# A helical minibinder against a PTS EIIB domain

Target sequence: MSIILVRIDDRLIHGQIVEGWLKPINANHILVISDDVARDRMQQILLGMAVPKGVKFTSLSVDEGAKKINDEFFAKDRVLLLVPGPEPLLRLLRQGVKFESVNVGGMHYGPGKKQILRTLCVDKDDIDTLMEIRSMGIELEGRVLPDDERMDITDVLKREMQPPDAAESGQKEINE

Starting binder sequence: SLFLSANTEYGRELREFYEVAKPILKAVKAMVRGTERYLEAVGNKDPAARALLKELRAAKKSAKRTLADIFDDPEFEKD

The two are predicted to dock like this:
């Protein structure tokens, strides 16, 4: 199996990736899957500059990434797969890409997002997408760095799916 | 930034890049801001200028965010 870590990190390539993850997992190829990054040449250049010598860098759209992974283009490499959020991963899975675990490493604050863990801010779409990935039998774990405690984040996500105090206000059911 | 203070080969190389990049980026920011002011001045009367201004602002925001994330330095997102 060529993909040795699948990580969500909305900052993509930064010190935690390069200093914290590449050596411990012996990755030799960083693969960024994002339609936005694939269309942004300046961003690709800047990200490539942050990659250390001896490590390959590839940026692909979701569709092209799924095709190349499924065609075993990366089979000889030890690939760290990076995505900026959950949505690209769900699309990869729907296109037949296989992995067993997702490291939910960093999803930072933005408009409409709620902090549910120290490094994890999510909105409803994020939660729905992450829970759909989980429903496919894929572990969701919350380590920021390899030495952190491996923590399943499923229960935290489930709590955020429940509306607060819903039982006290609603005798109204869906009538349409 | 923690990795800018690191005493690794990568940390040293990135510090060197950071010190070269900052004054170059300052000059590029000034040129981009001048272009923005021109496009703002003509944008009410020229739809093409308005469209280019939108594209330039998006590209600037993306580059600043990417650099801020790479270096763990929010100063890259400031004007």
């Amino acid at each position: 199996m060529s993909i040795i870590l699948v990580r969500i990190d909305d900052r993509l390539i930064h010190g935690q990736i390069v200093e914290g993850w590449l050596k411990p997992i012996n990755a030799n190829h960083i693969l960024v899957i994002s339609d936005d990054v694939a269309r942004d040449r300046m961003q690709q250049i800047l990200l490539g500059m942050a990659v250390p010598k001896g490590v390959k860098f590839t940026s692909l759209s979701v569709d092209e990434g799924a095709k190349k992974i499924n065609d075993e283009f990366f089979a000889k490499d030890r690939v760290l797969l990076l995505v900026p959020g959950p949505e690209p991963l769900l699309r990869l899975l729907r296109q037949g890409v296989k992995f067993e675990s997702v490291n939910v490493g960093g999803m930072h604050y933005g408009p409409g997002k709620k902090q549910i863990l120290r490094t994890l801010c999510v909105d409803k779409d994020d939660i729905d997408t992450l829970m759909e990935i989980r429903s496919m039998g894929i572990e969701l774990e919350g380590r920021v760095l390899p030495d952190d405690e491996r923590m399943d984040i499923t229960d935290v996500l489930k709590r955020e799916m429940q509306p607060p105090d819903a039982a006290e206000s609603g005798q109204k059911e869906i009538n349409e | 930034s923690l990795f800018l203070s690191a005493n690794t080969e990568y940390g040293r190389e990135l510090r060197e890049f950071y010190e070269v990049a900052k004054p170059i980026l300052k000059a590029v920011k000034a040129m981009v801001r001048g272009t923005e002011r021109y496009l703002e001045a003509v944008g009410n009367k020229d739809p093409a200028a308005r469209a280019l201004l939108k594209e330039l602002r998006a590209a600037k925001k993306s580059a600043k965010r990417t650099l801020a994330d790479i270096f763990d330095d929010p100063e890259f997102e400031k004007d």

The target was a PTS EIIB type-4 domain-containing protein from unclassified Elusimicrobiota, possibly just one domain of it. The 79-residue binder met it with two helices. Helix 1 lay against target G15, V18, E19, M49, A50 and P52, while helix 2 covered a nonpolar patch of target L46, L47 and A50, bordered by R11, D40 and Q43.

All structures and effects on binding described here were a prediction model's estimates, presumably reasonable but never measured. Each mutant of the binder was made from, and compared with, the best design so far, called the reference.

## The central patch and its borders

The first mutant combined F17→V and D69→W, and the modelled interface improved greatly. The smaller V17 still touched target M49, while W69 gave up the aspartate's salt bridge to target R11 but kept packing against it, perhaps because an indole ring suits the flat, charged end of arginine. Elsewhere, binder E13 gained packing and a backbone hydrogen bond with target K53, and binder V20 reached target M49. This comparison could not divide the credit, and both mutations passed into the reference.

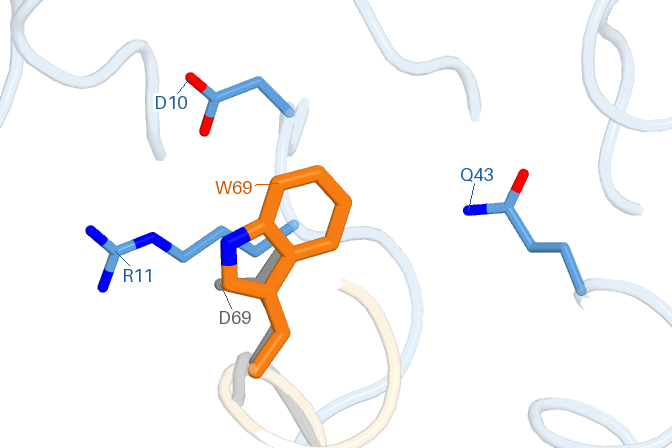
D69→W beside target D10, R11 and Q43, with the old side chain gray, the new one orange and target residues blue. Dashes in these pictures mark polar contacts in a single prediction; a bond that most other predictions lack is treated as absent in the text.

L67→M was inferior by the score and was dropped. Leucine and methionine both rested against target L46, so the contacts did not explain the difference. The branched, less flexible leucine may have fitted more snugly.

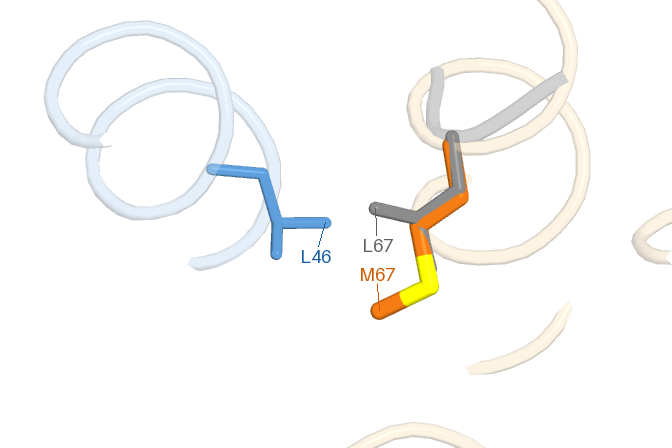
L67→M beside target L46.

Together, L2→I, V17→E, A63→N and L67→F were predicted to be very damaging. The model could no longer place the binder reliably. In the reference, L2 had no lasting target contact, but V17, A63 and L67 met target M49, M42 and L46, respectively. A charge, a polar amide or a bulky ring could each have disturbed this nonpolar surface.

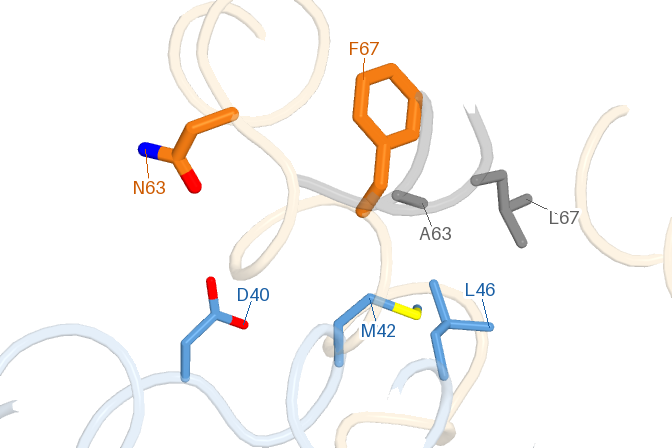
A63→N and L67→F, overlaid on the reference pose, with target D40, M42 and L46.

With S62→D alone, the design was much less likely to bind, by the model. The serine on helix 2 had formed a hydrogen bond with target D40, whereas the mutant had no dependable binding position. Replacing a hydrogen-bond donor with a carboxylate probably set two negative charges against each other.

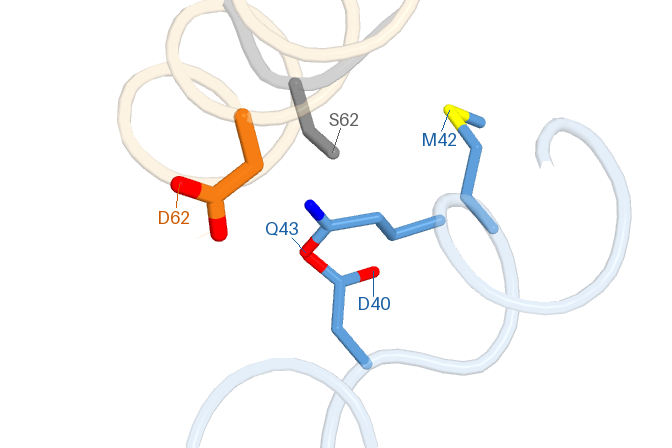
S62→D with target D40, M42 and Q43.

The next mutant carried F3→H, Y10→R, I24→L and I70→K, and it was far inferior by the score. Its docking was uncertain. Previously, binder F3 had touched target G15, and binder I24 target M49; binder Y10 had lain against target E19 and P52 and hydrogen-bonded to the A50 backbone. Binder I70 had nestled among target L46, L47 and A50, making a buried lysine one plausible cause among several.

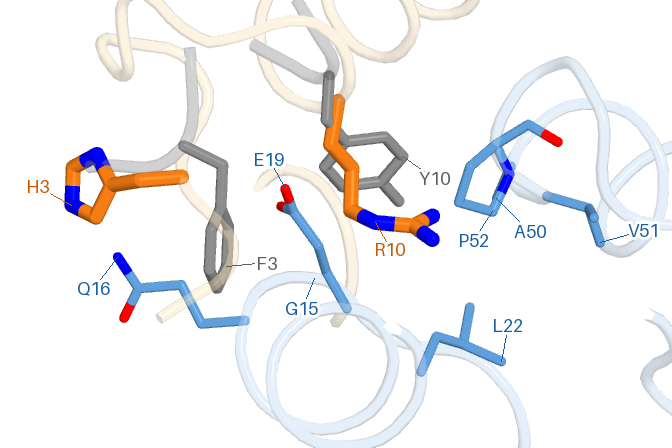
Y10→R and F3→H, overlaid on the reference pose, with target G15, E19, A50 and P52.

## Along helix 2

When W69→D restored the starting aspartate, the modelled interface deteriorated sharply. The salt bridge to target R11 returned, but on the other helix binder Y10 lost target P52 and binder E13 lost target K53. Tryptophan therefore mattered in this V17-containing reference, possibly by influencing how the whole binder sat, and it was retained.

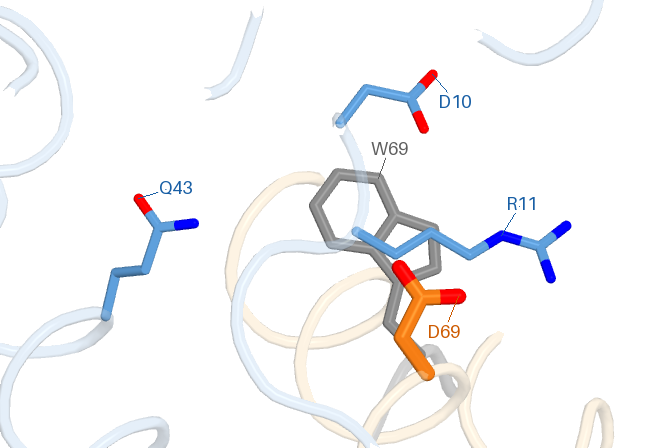
W69→D beside target D10, R11 and Q43.

I70→V was predicted to be highly damaging. Isoleucine had spanned target L46, L47 and A50, but valine reached only A50. Although this exchange is usually called conservative, removing a single carbon apparently left a gap over the two leucines.

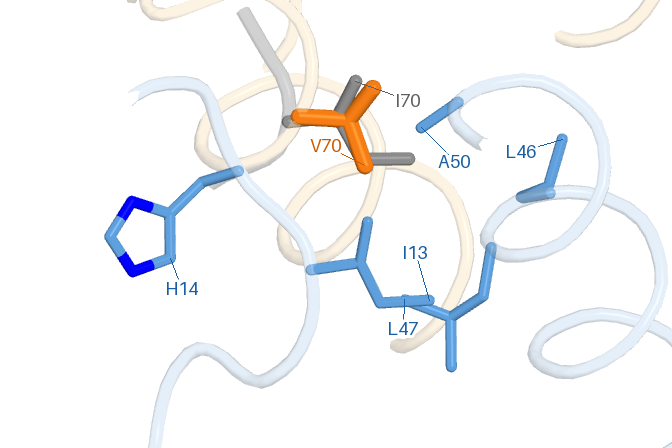
I70→V with target I13, H14, L46, L47 and A50.

Pairing Y10→M with T66→W made the design far less likely to bind, by the model, and no trustworthy complex emerged. Binder T66 had hydrogen-bonded to target Q43 while fitting against Q43, L46 and L47, a space probably too tight for tryptophan. Methionine also lacked the hydroxyl with which binder Y10 could bond to the target A50 backbone. Either change could have been responsible.

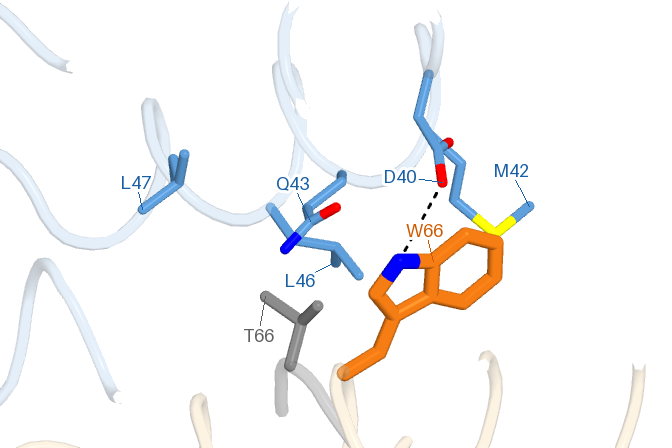
T66→W with target D40, M42, Q43, L46 and L47.

A63→P proved far inferior by the score. Alanine had sat against target M42, and with proline the binder's placement became unreliable. Proline lacks a backbone amide hydrogen and tends to bend helices, so it likely distorted helix 2 within the interface.

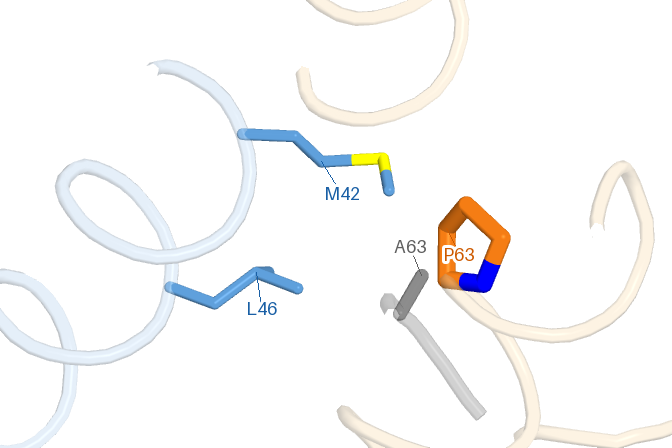
A63→P beside target M42 and L46.

## Along helix 1

L14→F was predicted to be advantageous and became part of the reference. Leucine had made no consistent target contact, whereas phenylalanine reached target H14, G15 and V18, plausibly using the room above the glycine. Nearby, binder Y10 exchanged its contact with target E19 and its hydrogen bond to A50 for packing against target L22 and K23. Binder V20 lost contact with target M49.

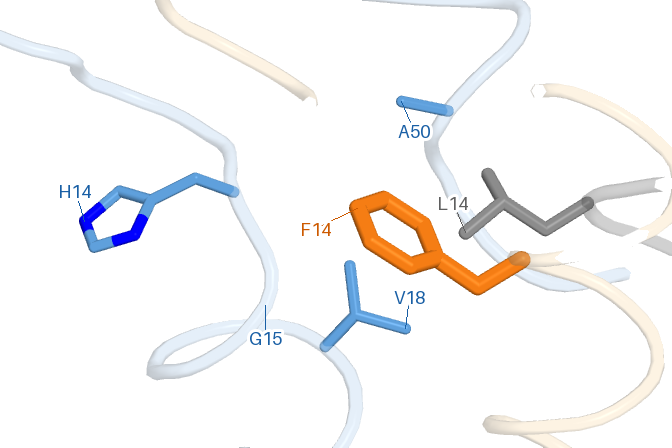
L14→F with target H14, G15, V18 and A50.

With F3→L and Y10→P, the modelled interface deteriorated. Neither residue at binder position 3 held a steady contact. Binder Y10 had covered target L22, K23 and P52, while proline met only target V18. Lost aromatic surface and helix strain were likely causes, although the two mutations were not separated.

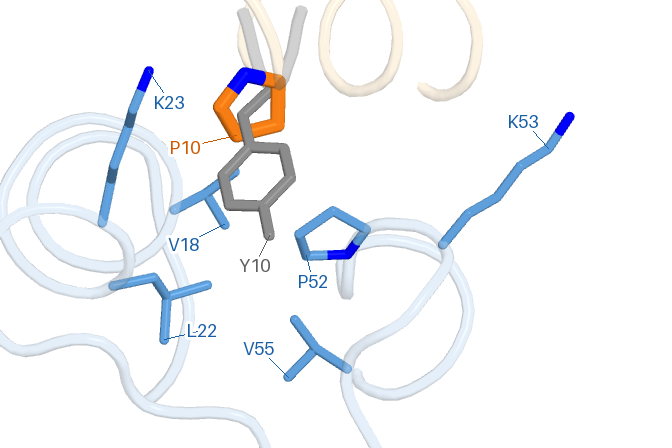
Y10→P with target V18, L22, K23 and P52.

F14→W was inferior by the score, so phenylalanine stayed. Tryptophan touched the same target residues, H14, G15 and V18, and binder V20 even regained target M49. These contacts gave no clear explanation; the larger ring may simply have fitted less comfortably.

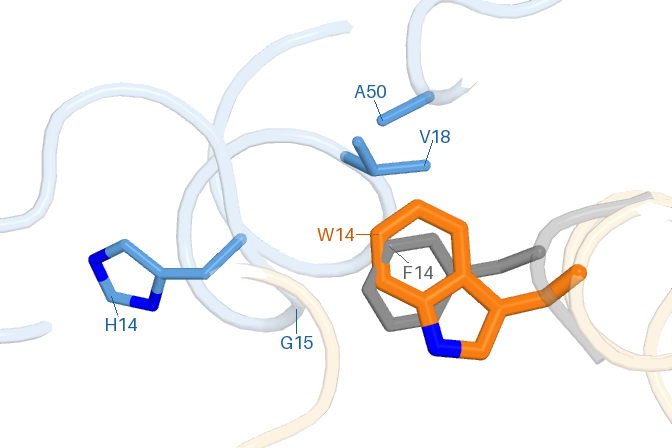
F14→W with target H14, G15, V18 and A50.

## Across both helices and the adjoining loop

A mutant combining E13→Q, V17→F, W69→D and D72→G was more likely to bind, by the model, and became the reference. Q13 kept the packing against target P52 and K53 and the hydrogen bond to the K53 backbone. F17 spread across target L46, M49 and A50, where valine had met only M49. D69 lay against target R11 and made a backbone hydrogen bond to it, while the loop mutation D72→G replaced a salt bridge to R11 with a glancing contact.

Thus W69→D, predicted to be very damaging on its own earlier, was accommodated in a different setting. Broader packing by F17 may have compensated, but no single mutation could be credited.

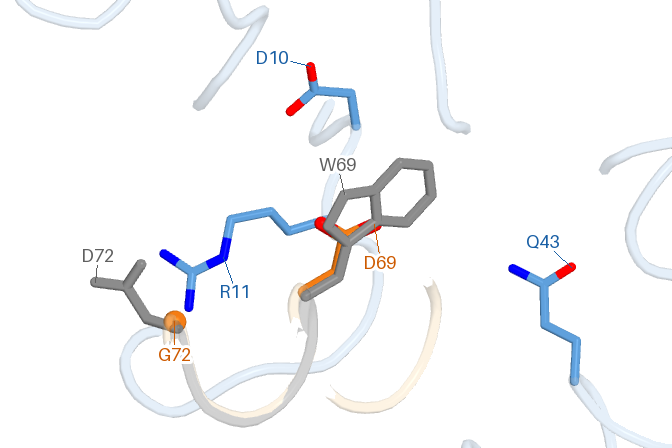
W69→D and D72→G with target D10, R11 and Q43.

The combination of F3→T, N7→Q, A59→V and T66→M caused the modelled interface to deteriorate greatly. T3 lost a faint contact with target E19, Q7 reached target K23, and V59 stayed on target M42. M66 kept target Q43 and L46 but traded L47 for M42. Binder L2 and F14 gained target K23 and A50, respectively, while binder I24 and A63 lost target M49 and M42. Larger side chains on helix 2 may have displaced central packing that the new contacts could not replace.

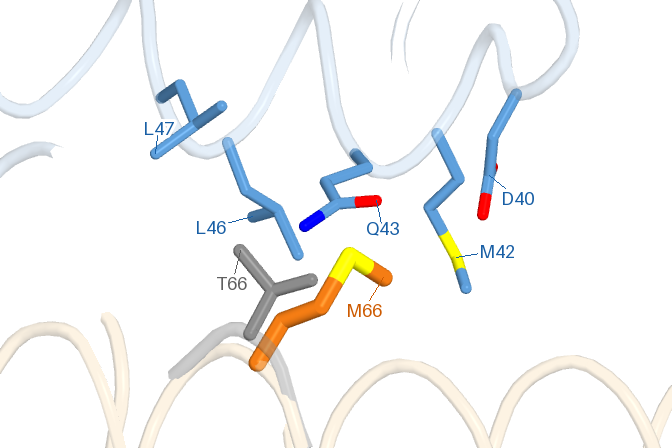
T66→M with target D40, M42, Q43, L46 and L47.

S62→E together with A63→D was predicted to be severely damaging, leaving no well-defined binding arrangement. Both original residues had touched target M42, and the serine had also hydrogen-bonded to target D40. As with S62→D, repulsion from D40 was a reasonable inference, here compounded by charge against a methionine.

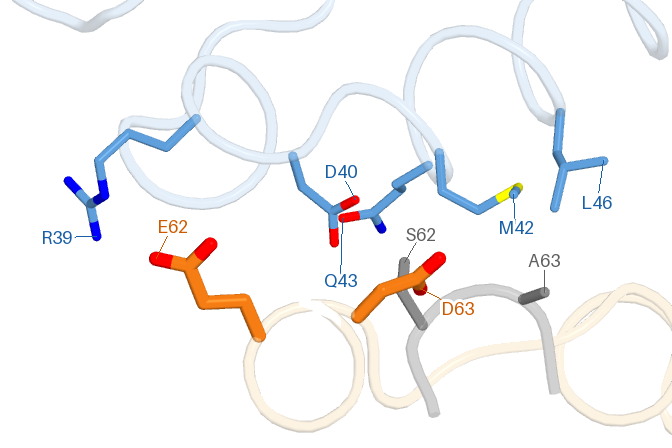
S62→E and A63→D, overlaid on the reference pose, with target R39, D40, M42, Q43 and L46.

A59→G left the score about the same and was not adopted. Alanine had packed against target M42, which glycine only grazed. That methyl group seemed dispensable, perhaps because binder S62 and A63 also covered the methionine.

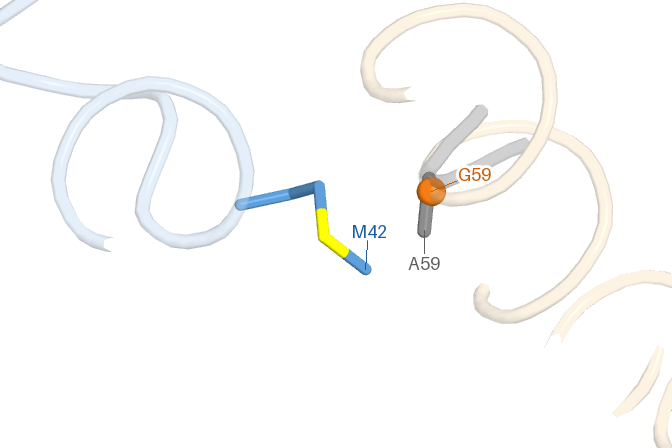
A59→G beside target M42.

N7→R with G11→S was predicted to be tolerated, without a gain, and the reference stood. Where N7 had no stable contact, arginine brushed target E19, G20, K23 and P24. Serine turned the glycine's marginal contact with target E19 into packing and a hydrogen bond. Such polar interactions may gain little because they replace bonds to water.

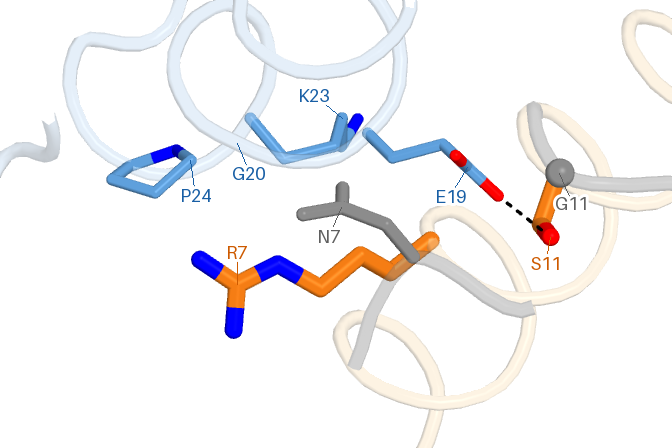
N7→R and G11→S with target E19, G20, K23 and P24.

F3→Y and L67→Y together were far inferior by the score. Y3 lost the slight contact with target E19. Y67 still met target L46, but binder I70 no longer did, suggesting that the bulkier ring crowded its neighbour away. A contribution from position 3 could not be excluded.

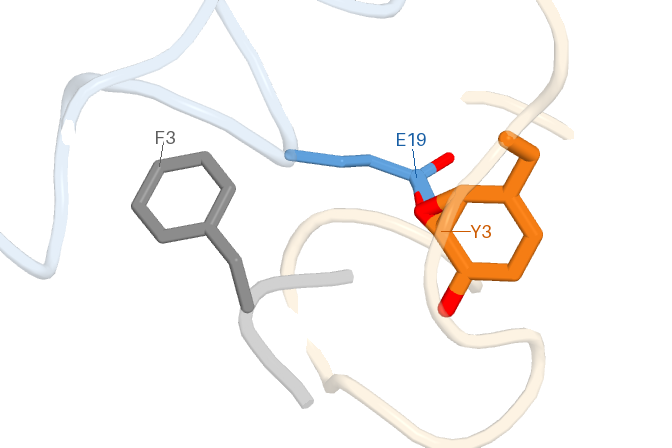
F3→Y near target E19, with the reference binder overlaid on the mutant's pose.

## The whole interface

The best design was the reference established by E13→Q, V17→F, W69→D and D72→G. Since positions 17 and 69 had reverted, it differed from the start only by E13→Q, L14→F and D72→G. It was far superior to the start by the score, and its interface was predicted with confidence.

Final binder sequence: SLFLSANTEYGRQFREFYEVAKPILKAVKAMVRGTERYLEAVGNKDPAARALLKELRAAKKSAKRTLADIFGDPEFEKD

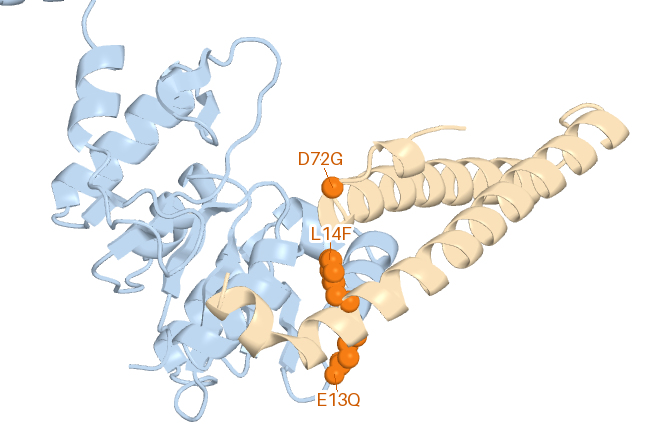
The final complex, with the target pale blue, the binder pale orange and side chains that differ from the start as orange spheres.

The predictions favored closely fitted nonpolar packing over target M42, L46, L47, M49 and A50. On binder helix 2, this meant isoleucine at 70, leucine at 67 and compact residues at 63 and 66, with serine at 62 hydrogen-bonding to target D40. On helix 1, they favored aromatic residues: Y10 against target L22, K23, P52 and V55; F14 against target H14, G15 and V18; and, in the final setting, F17 across the central patch. Binder Q13 bonded to the target K53 backbone, binder R15 paired with target E19, and binder I24 met target M49. Opposite target R11, tryptophan at 69 was preferred alongside V17, whereas aspartate served in the final combination.

The predictions argued against acidic residues near target D40, proline in the contacting helices, a shorter side chain at 70 and a larger ring at 14. Mutants that put charge on the central patch or extra bulk at 66 or 67 also scored poorly, although each carried other mutations as well.